# Tuning a minibinder against a YecA family protein

The target is a YecA family protein from Jeongeupia, or possibly one domain of it. The site combines an exposed β-strand with a neighboring helical surface, where hydrophobic side chains lie among acidic ones.

Target sequence: MKFKPEPPLSDAELDELAAFLESDATGDECMDLSMLHGFLTAIRVGPAEPEPAAWLAQVWGEAGQTPRFASPAAQQRIEDLILRFYNQLGDELVGEPAAFTPLVYVDEEAGTDIAQQWCYGFMLGTAMAPKAWQPAMDDDEIAQLLAPIFDCADDEAREAMEADGDNLAEFEHELAAALPDIVPVLRAFWLARAEAAAPRVSRRRH

Starting minibinder, 69 residues: MRRRRRLKKIKRSSNSEKLIKFLRKLVETLKEKYGPEVLKIFLKRLMRYFSDSPEVVEVLFDLYEESFF

Modelled complex:
């Protein structure tokens, strides 16, 4: 059996994609690169695999906000970078050992990691298949693993933390450091459920 | 106007203490909810995912042995 994985995006290719996502060609609701990474991570880690056409549309924001591409070739280039990024994430999540490294921002002045955009993207990814994700919300420990991600994404939860005197920047920094552990555990949870259910699909209990 | 942030890839910490504590708690919950087949698949998958972290693998293997032998 022959395996030919696509190469990971280079740093230059990541910079190219990041620059496009934040350019004047995109609308106000277009994801930035960190948000895109969180979004695609939720899709690749979770129990559903929505079609590329469906989740690509979400990257640009609300429907009808397709970027002003300079040409069909420019569009194909950007879509190819996003699809390779998606494939790279899939390869990192199935790797043994896991090679998953979340892509977050660092506040250059404070030197602390910023997880907000990544977590918001992750939340949007889970929201593409809310019924499929429900079992993770129903498991007390898995839900506790997810809670800081959703709190980090939620403006009201963030405001409540600040109102309570919690250090939001420290919370985000610690959460970013935990993501490399959280994501493989989530993936293992979903895979274990799927594999255990497969031998029992033919069973009928009515 | 440019953002004053840069992108960073976060590497897994060499300190697995919090992960190990969490995994012990999670395994107890999974035993109660999903039964032994789900637990077996979960533990074996995690041992492969964390195969570059010997202390994590050792704990997972101990949890596997305690659950099935």
């Amino acid at each position: 059996m022959k395996f030919k994985p696509e190469p990971p995006l280079s740093d230059a290719e990541l910079d190219e994609l990041a620059a496009f996502l934040e350019s004047d060609a995109t609308g106000d609701e277009c994801m930035d690169l960190s948000m895109l990474h969180g979004f695609l991570t939720a899709i690749r880690v979770g129990p559903a695999e929505p079609e590329p056409a469906a989740w690509l549309a979400q990257v640009w924001g609300e429907a009808g906000q397709t970027p002003r591409f300079a040409s069909p070739a420019a569009q194909q280039r950007i879509e190819d970078l996003i699809l390779r990024f998606y494939n790279q994430l899939g390869d990192e999540l199935v790797g043994e050992p896991a090679a998953f490294t979340p892509l977050v921002y660092v506040d250059e002045e404070a030197g602390t990691d910023i997880a907000q955009q990544w977590c918001y993207g992750f939340m949007l990814g889970t929201a593409m298949a809310p019924k499929a994700w429900q079992p993770a919300m129903d498991d007390d420990e898995i839900a506790q693993l997810l809670a800081p991600i959703f709190d980090c994404a939620d403006d009201e939860a963030r405001e409540a933390m600040e109102a309570d005197g919690d250090n939001l920047a420290e919370f985000e920094h610690e959460l970013a450091a935990a993501l490399p552990d959280i994501v493989p555990v989530l993936r293992a949870f979903w895979l274990a459920r799927a594999e255990a259910a497969a031998p029992r699909v033919s069973r009928r209990r009515h | 106007m440019r953002r004053r942030r840069r992108l960073k890839k976060i590497k897994r910490s060499s300190n697995s203490e919090k992960l190990i504590k969490f995994l012990r708690k999670l395994v107890e919950t999974l035993k109660e909810k999903y039964g032994p087949e789900v637990l077996k698949i979960f533990l074996k998958r995690l041992m492969r995912y964390f195969s570059d972290s010997p202390e994590v693998v050792e704990v997972l293997f101990d949890l596997y042995e305690e659950s099935f032998f």

At the start, a short, basic binder strand pairs with the target strand around V104 and V106. The binder's first helix lies against target E141, I142 and L145, and its second covers the target helix from P184 to A196.

Each candidate mutates the best design so far, called the reference. Every structure and outcome here reflects a computer model's view of the interface rather than a laboratory measurement.

## I10M

Candidate I10M has an unfavorable predicted effect on binding. Binder I10, just past the strand, makes a backbone hydrogen bond with target P102 and nestles against P102, V104 and P180. Methionine keeps all this and also reaches target D113, A176 and A177, so the contacts don't explain the decline. Perhaps the stiffer, β-branched isoleucine holds the loop in shape better.

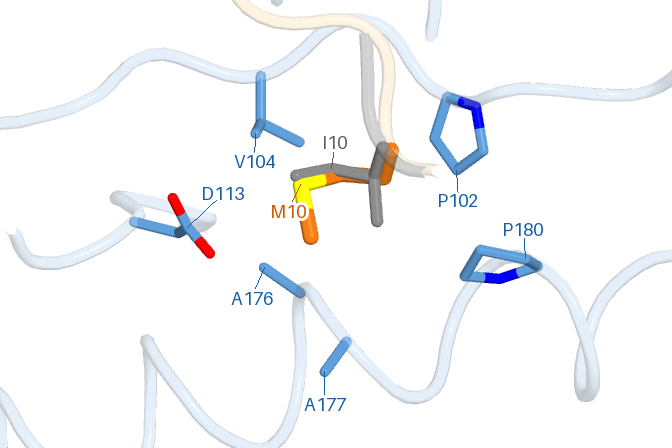
I10M, with the old side chain in gray, the new one in orange, and target residues including P102, V104 and P180 in blue. Only one of the repeated predictions is pictured each time, with dashes for its possible hydrogen bonds; the description keeps to bonds found in a majority of the models.

## R6L

The R6L variant is predicted to be a far worse binder than the reference. Binder R6 pairs its backbone with target V106 and rests against V106 and E108. With leucine, the binder cannot be placed reliably. Leucine has the same backbone groups, so the missing ingredient may be arginine's reach or its positive charge beside a glutamate.

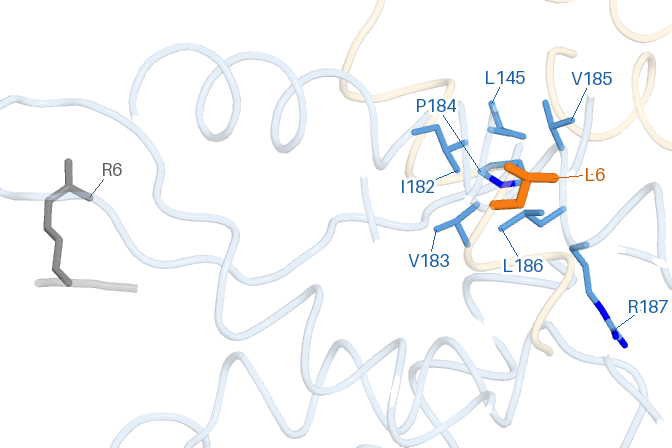
R6L overlaid on the reference pose, with target L145 and I182 through R187.

## R3Y and R12K

In the R3Y/R12K variant, predicted recognition of the target is much poorer. Binder loop position 3 has no lasting contact before or after. Binder R12 lies against target P180 and D181, which lysine only grazes, and the salt bridge from binder K9 to target D11 disappears. These losses may matter, but either mutation could be responsible.

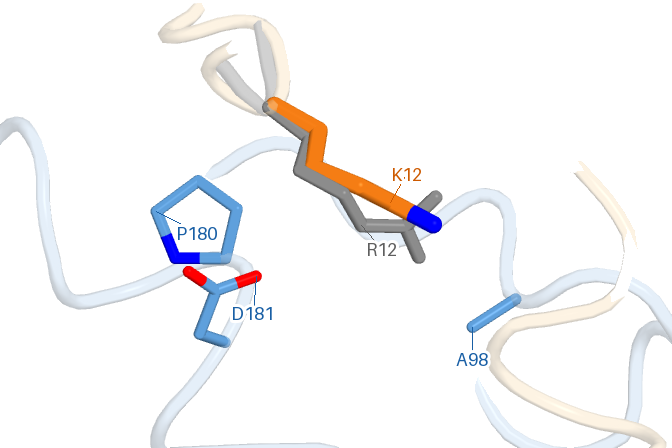
R12K beside target A98, P180 and D181.

## R5I and L7K

It would seem that R5I with L7K leaves predicted affinity far lower. In the binder strand, R5 contacts target Y105 and I114, while L7 sits among target L33, L103 and Y105. The variant has no dependable docked position. Putting a charge into that hydrophobic cluster is a plausible cause, although R5I may contribute.

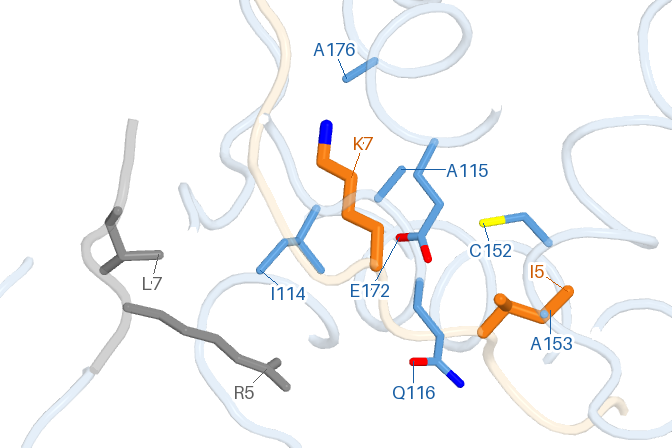
R5I and L7K overlaid on the reference pose, with target residues including I114, Q116 and E172.

## R2S and R48E

Candidate R2S/R48E has a favorable predicted effect on binding. Binder position 2 makes no steady contact in either form. On the second helix, R48 gives up a salt bridge to target E96, and the glutamate only brushes E96 and P97. Binder Y49 also loses touch with target E96.

Those losses don't explain a gain. Trimming the binder's considerable positive charge might help, but neither mutation is tested alone. Both carry forward into the new reference.

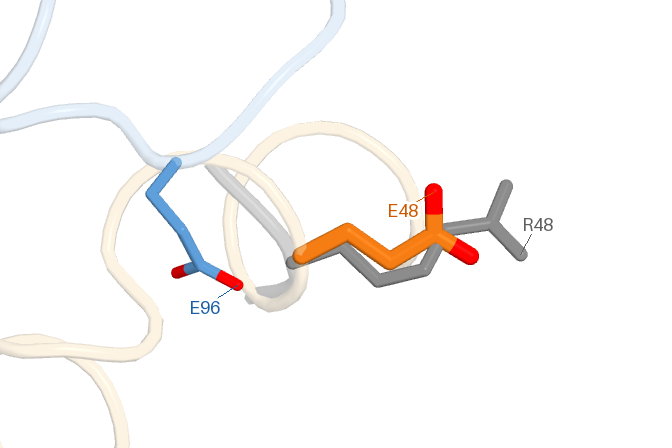
R48E beside target E96.

## L7N and K25L

The L7N/K25L variant is expected to bind far worse than the reference, and its placement is uncertain. Binder L7 normally meets target L33, L103 and Y105, while K25 on the first helix leans on target E141. Both swaps look chemically mismatched: a polar amide faces a hydrophobic patch, and a hydrocarbon replaces a positive charge beside an acid.

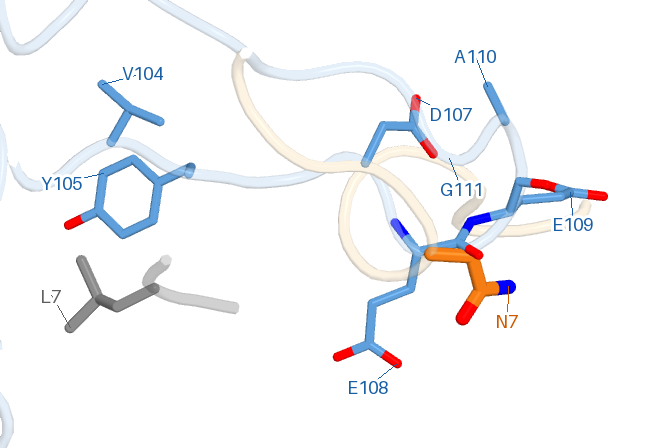
L7N overlaid on the reference pose, with target residues including V104, Y105 and D107.

## E37Q and D52L

In the E37Q/D52L variant, modelled recognition is much poorer. Binder E37, on the second helix, has no persistent target contact, and loop residue D52 only skims target P97 and A98. Yet replacing both acids leaves no convincing complex. Such sparse contacts cannot account for so large an effect.

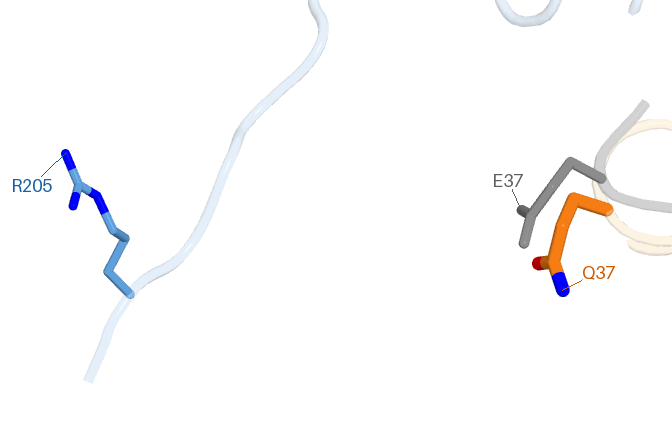
E37Q with target R205.

## K9E

K9E appears to leave predicted affinity far lower. In the binder strand, K9 forms a salt bridge with target D11. Glutamate loses it and makes only glancing contact with target T101, P102 and L103. This mutation stands alone, and the likely explanation is that reversing the charge turns attraction into repulsion.

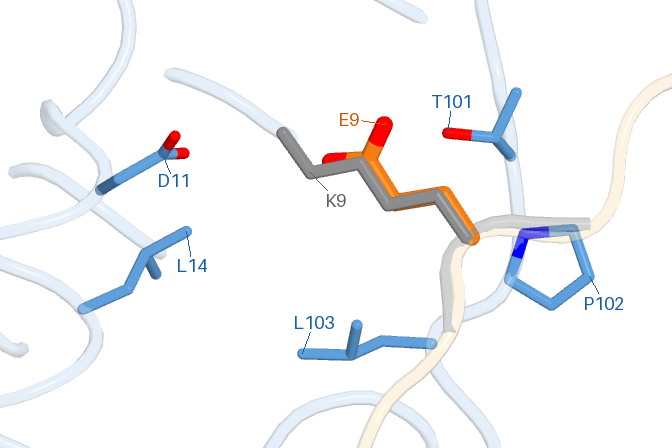
K9E with target D11, L14, T101, P102 and L103.

## F22K and L46W

Candidate F22K/L46W has a strongly unfavorable predicted effect on binding. On the first helix, F22 covers target E141 and L145, whereas lysine meets L145 and V185. On the second, L46 contacts target V185 and A188; tryptophan keeps only A188, adding a hydrogen bond to its backbone.

Binder L26, V38 and I41 also lose contacts. A new charge and a bulky ring may together keep the helices from seating properly.

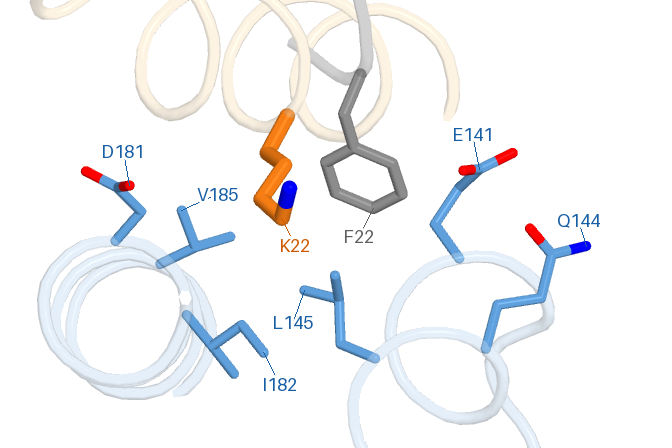
F22K among target residues including E141, L145 and V185.

## L19A and D52T

The L19A/D52T variant is computed to be a much weaker binder than the reference. Binder L19, on the first helix, rests on target D181, while D52 sits at the fringe near target P97 and A98. No reliable arrangement emerges for the variant. Alanine may leave a gap, though this is also another poor candidate that removes D52.

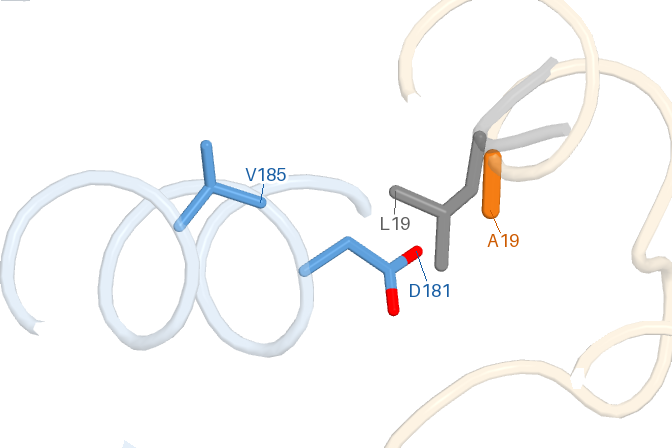
L19A with target D181 and V185.

## I10L and K33R

In the I10L/K33R variant, predicted recognition is poorer. Leucine preserves the contacts with target P102 and V104 but trades P180 for A176. On the first helix, K33 has a salt bridge to target D139, whereas arginine hardly reaches D139 or D140. The result fits a preference for isoleucine at binder position 10, without isolating it.

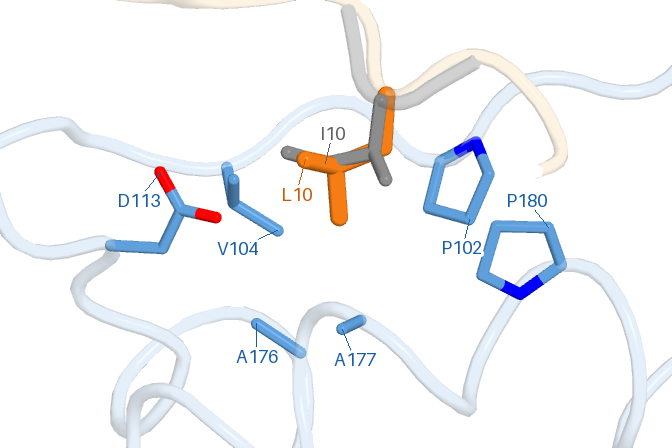
I10L with target residues including P102, V104, A176 and P180.

## R12F and L46M

R12F with L46M probably leaves predicted affinity lower. Phenylalanine still touches target P180 but cannot reproduce the salt bridge that binder R12 now makes with D181. Methionine retains leucine's contacts with target V185 and A188. Elsewhere, binder L30 gains target F189, while binder R3 loses a salt bridge to target D107. The lost charge pairs could explain the decline, if it is real.

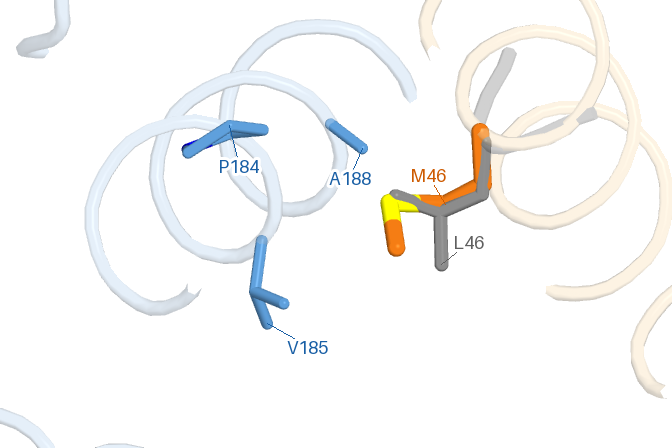
L46M beside target P184, V185 and A188.

## R45H

Candidate R45H has a favorable predicted effect on binding. On the second helix, R45 touches target L191 and forms a salt bridge with E195. Histidine hydrogen-bonds to E195 instead and fits against A188, L191 and E195. Binder L30 also gains contact with target F189, and binder K33 hydrogen-bonds to the backbone of target D138.

A compact ring may suit this partly hydrophobic spot better than a long, charged chain. R45H joins the reference.

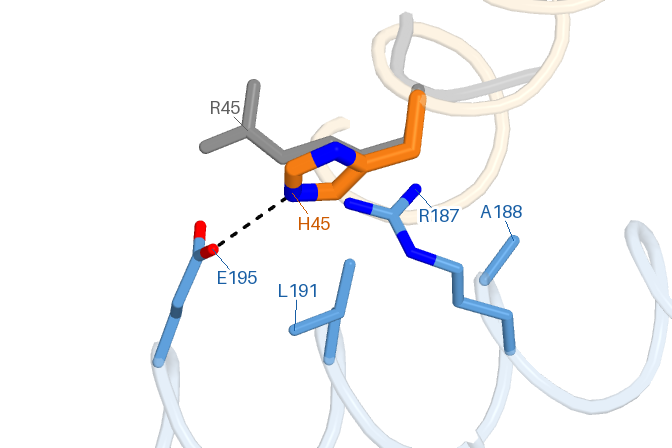
R45H with target R187, A188, L191 and E195.

## Y34Q and I41Y

The Y34Q/I41Y variant is predicted to bind better than the reference. On the first helix, glutamine keeps tyrosine's contact with target F189 and its hydrogen bond to R193, then adds one to D139. An amide both donates and accepts hydrogen bonds, which suits a place between an acid and a base.

On the second helix, tyrosine retains isoleucine's contacts with target A192, E195 and A196 and extends to R203. Binder K33 now pairs with target D140. Either mutation could supply the gain, and both enter the reference.

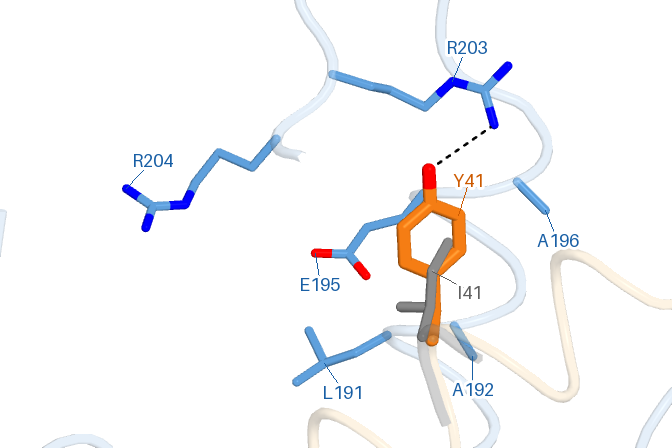
I41Y with target residues including A192, E195, A196 and R203.

## R4Y and L7N

In the R4Y/L7N variant, computed recognition is poorer. Binder R4 only grazes target V106 and E108, while tyrosine settles against Y105. Asparagine abandons the target's L33, L103 and Y105 cluster for a hydrogen bond to D113. Binder R5 loses its salt bridge to target D32, and binder R6 its packing against target V106. The strand seems to rearrange, plausibly for lack of its leucine anchor.

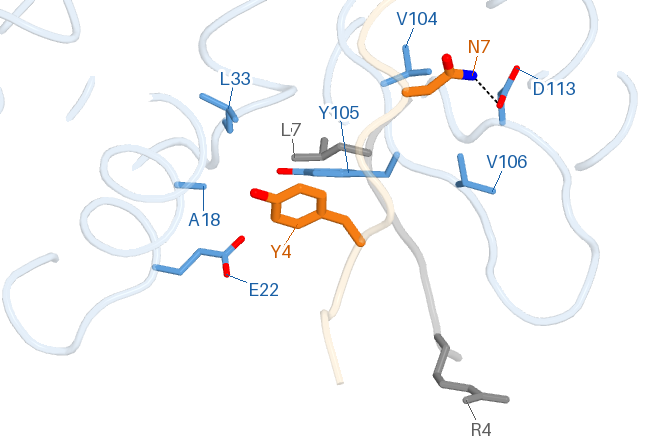
R4Y and L7N, with the old binder overlaid on the new pose and target residues including L33, Y105 and D113.

## S51R

It would seem that S51R leaves predicted affinity about where it was. The binder's loop serine scarcely meets target E96, whereas arginine forms a salt bridge with it and a hydrogen bond to the backbone of target G95. The cost of ordering a flexible side chain and shedding its water may cancel the benefit. The reference is unchanged.

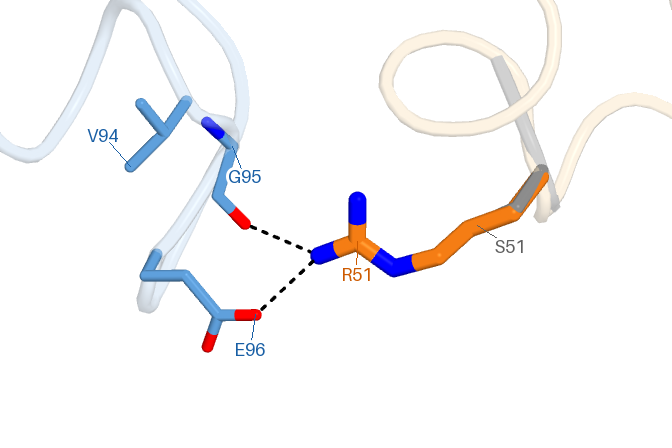
S51R beside target V94, G95 and E96.

## K33R and D52E

Candidate K33R/D52E has a roughly neutral predicted effect on binding. Arginine exchanges lysine's salt bridge to target D140 for one to D139 and also touches E141. Glutamate loosens aspartate's contact with target P97. Both mutations preserve charge, which may be why they are tolerated, but neither is kept.

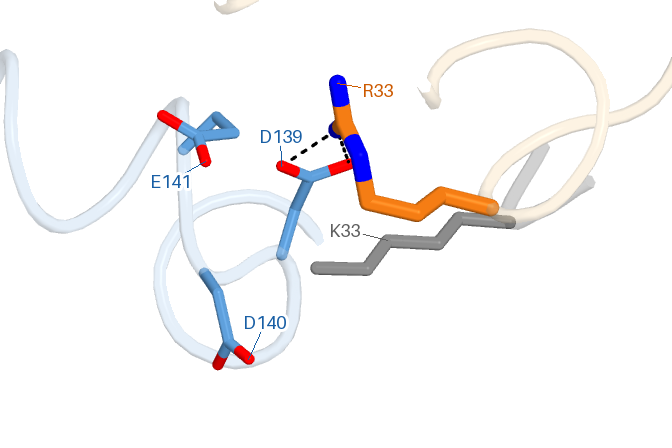
K33R with target D139, D140 and E141.

## Y41L

The Y41L variant is expected to bind about as well as the reference. Leucine holds on to target A192, E195 and A196 but loses R203, while binder R12 and E37 gain packing against target D181 and A196, respectively. Tyrosine's extra reach therefore looks dispensable. That hints at a role for Y34Q in the earlier gain, though leucine is not the original isoleucine. The reference keeps Y41.

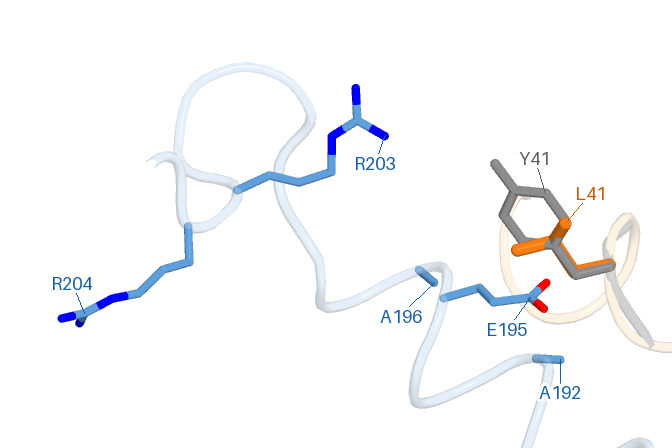
Y41L with target A192, E195, A196, R203 and R204.

## The resulting design

The best design carries R2S, Y34Q, I41Y, R45H and R48E. It is predicted to bind far better than the starting design, and its interface is modelled with confidence.

Final sequence: MSRRRRLKKIKRSSNSEKLIKFLRKLVETLKEKQGPEVLKYFLKHLMEYFSDSPEVVEVLFDLYEESFF

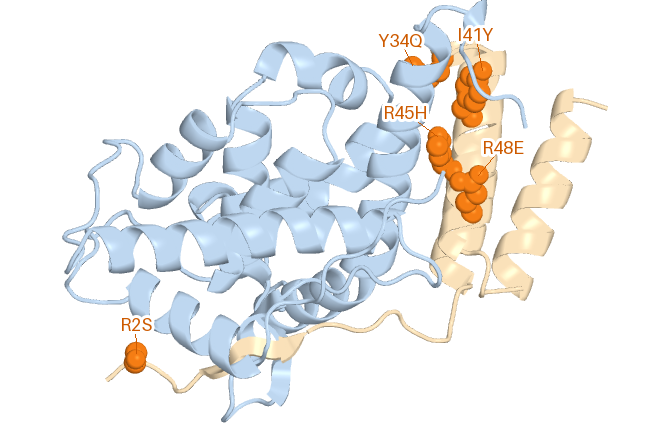
The final complex, with the target in pale blue, the binder in pale orange and the mutated side chains as orange spheres.

## What this target wants

The predictions favor a basic binder strand with hydrophobic anchors. Binder R6 and K8 pair with the target's backbone, while R5 and K8 meet its acids. Binder L7 fits the target's L33, L103 and Y105 cluster, and I10 lies against target P102, V104 and P180. Lysine is strongly preferred to glutamate at binder position 9, even though its salt bridge is absent from the final model. Arginine at position 12 pairs with target D181.

On the helices, the favored design has a hydrophobic center and a polar rim. Binder F22, L26, L30, V38, F42, L46, Y49 and F50 supply the packing, although most are never varied. Histidine outperforms arginine at binder position 45, and tyrosine or leucine serves at 41. Binder Q34 links target D139 and R193, beside a positive residue at binder position 33.

The predictions argue against leucine at binder position 6, glutamate at 9 and methionine at 10. With less certainty, because the mutations come in pairs, they also discourage polar residues at 7, a charge at 22, great bulk at 46 and loss of the acid at 52. Extra contacts alone do not reliably improve predicted binding, so the shape and chemistry of each side chain deserve as much attention as its reach.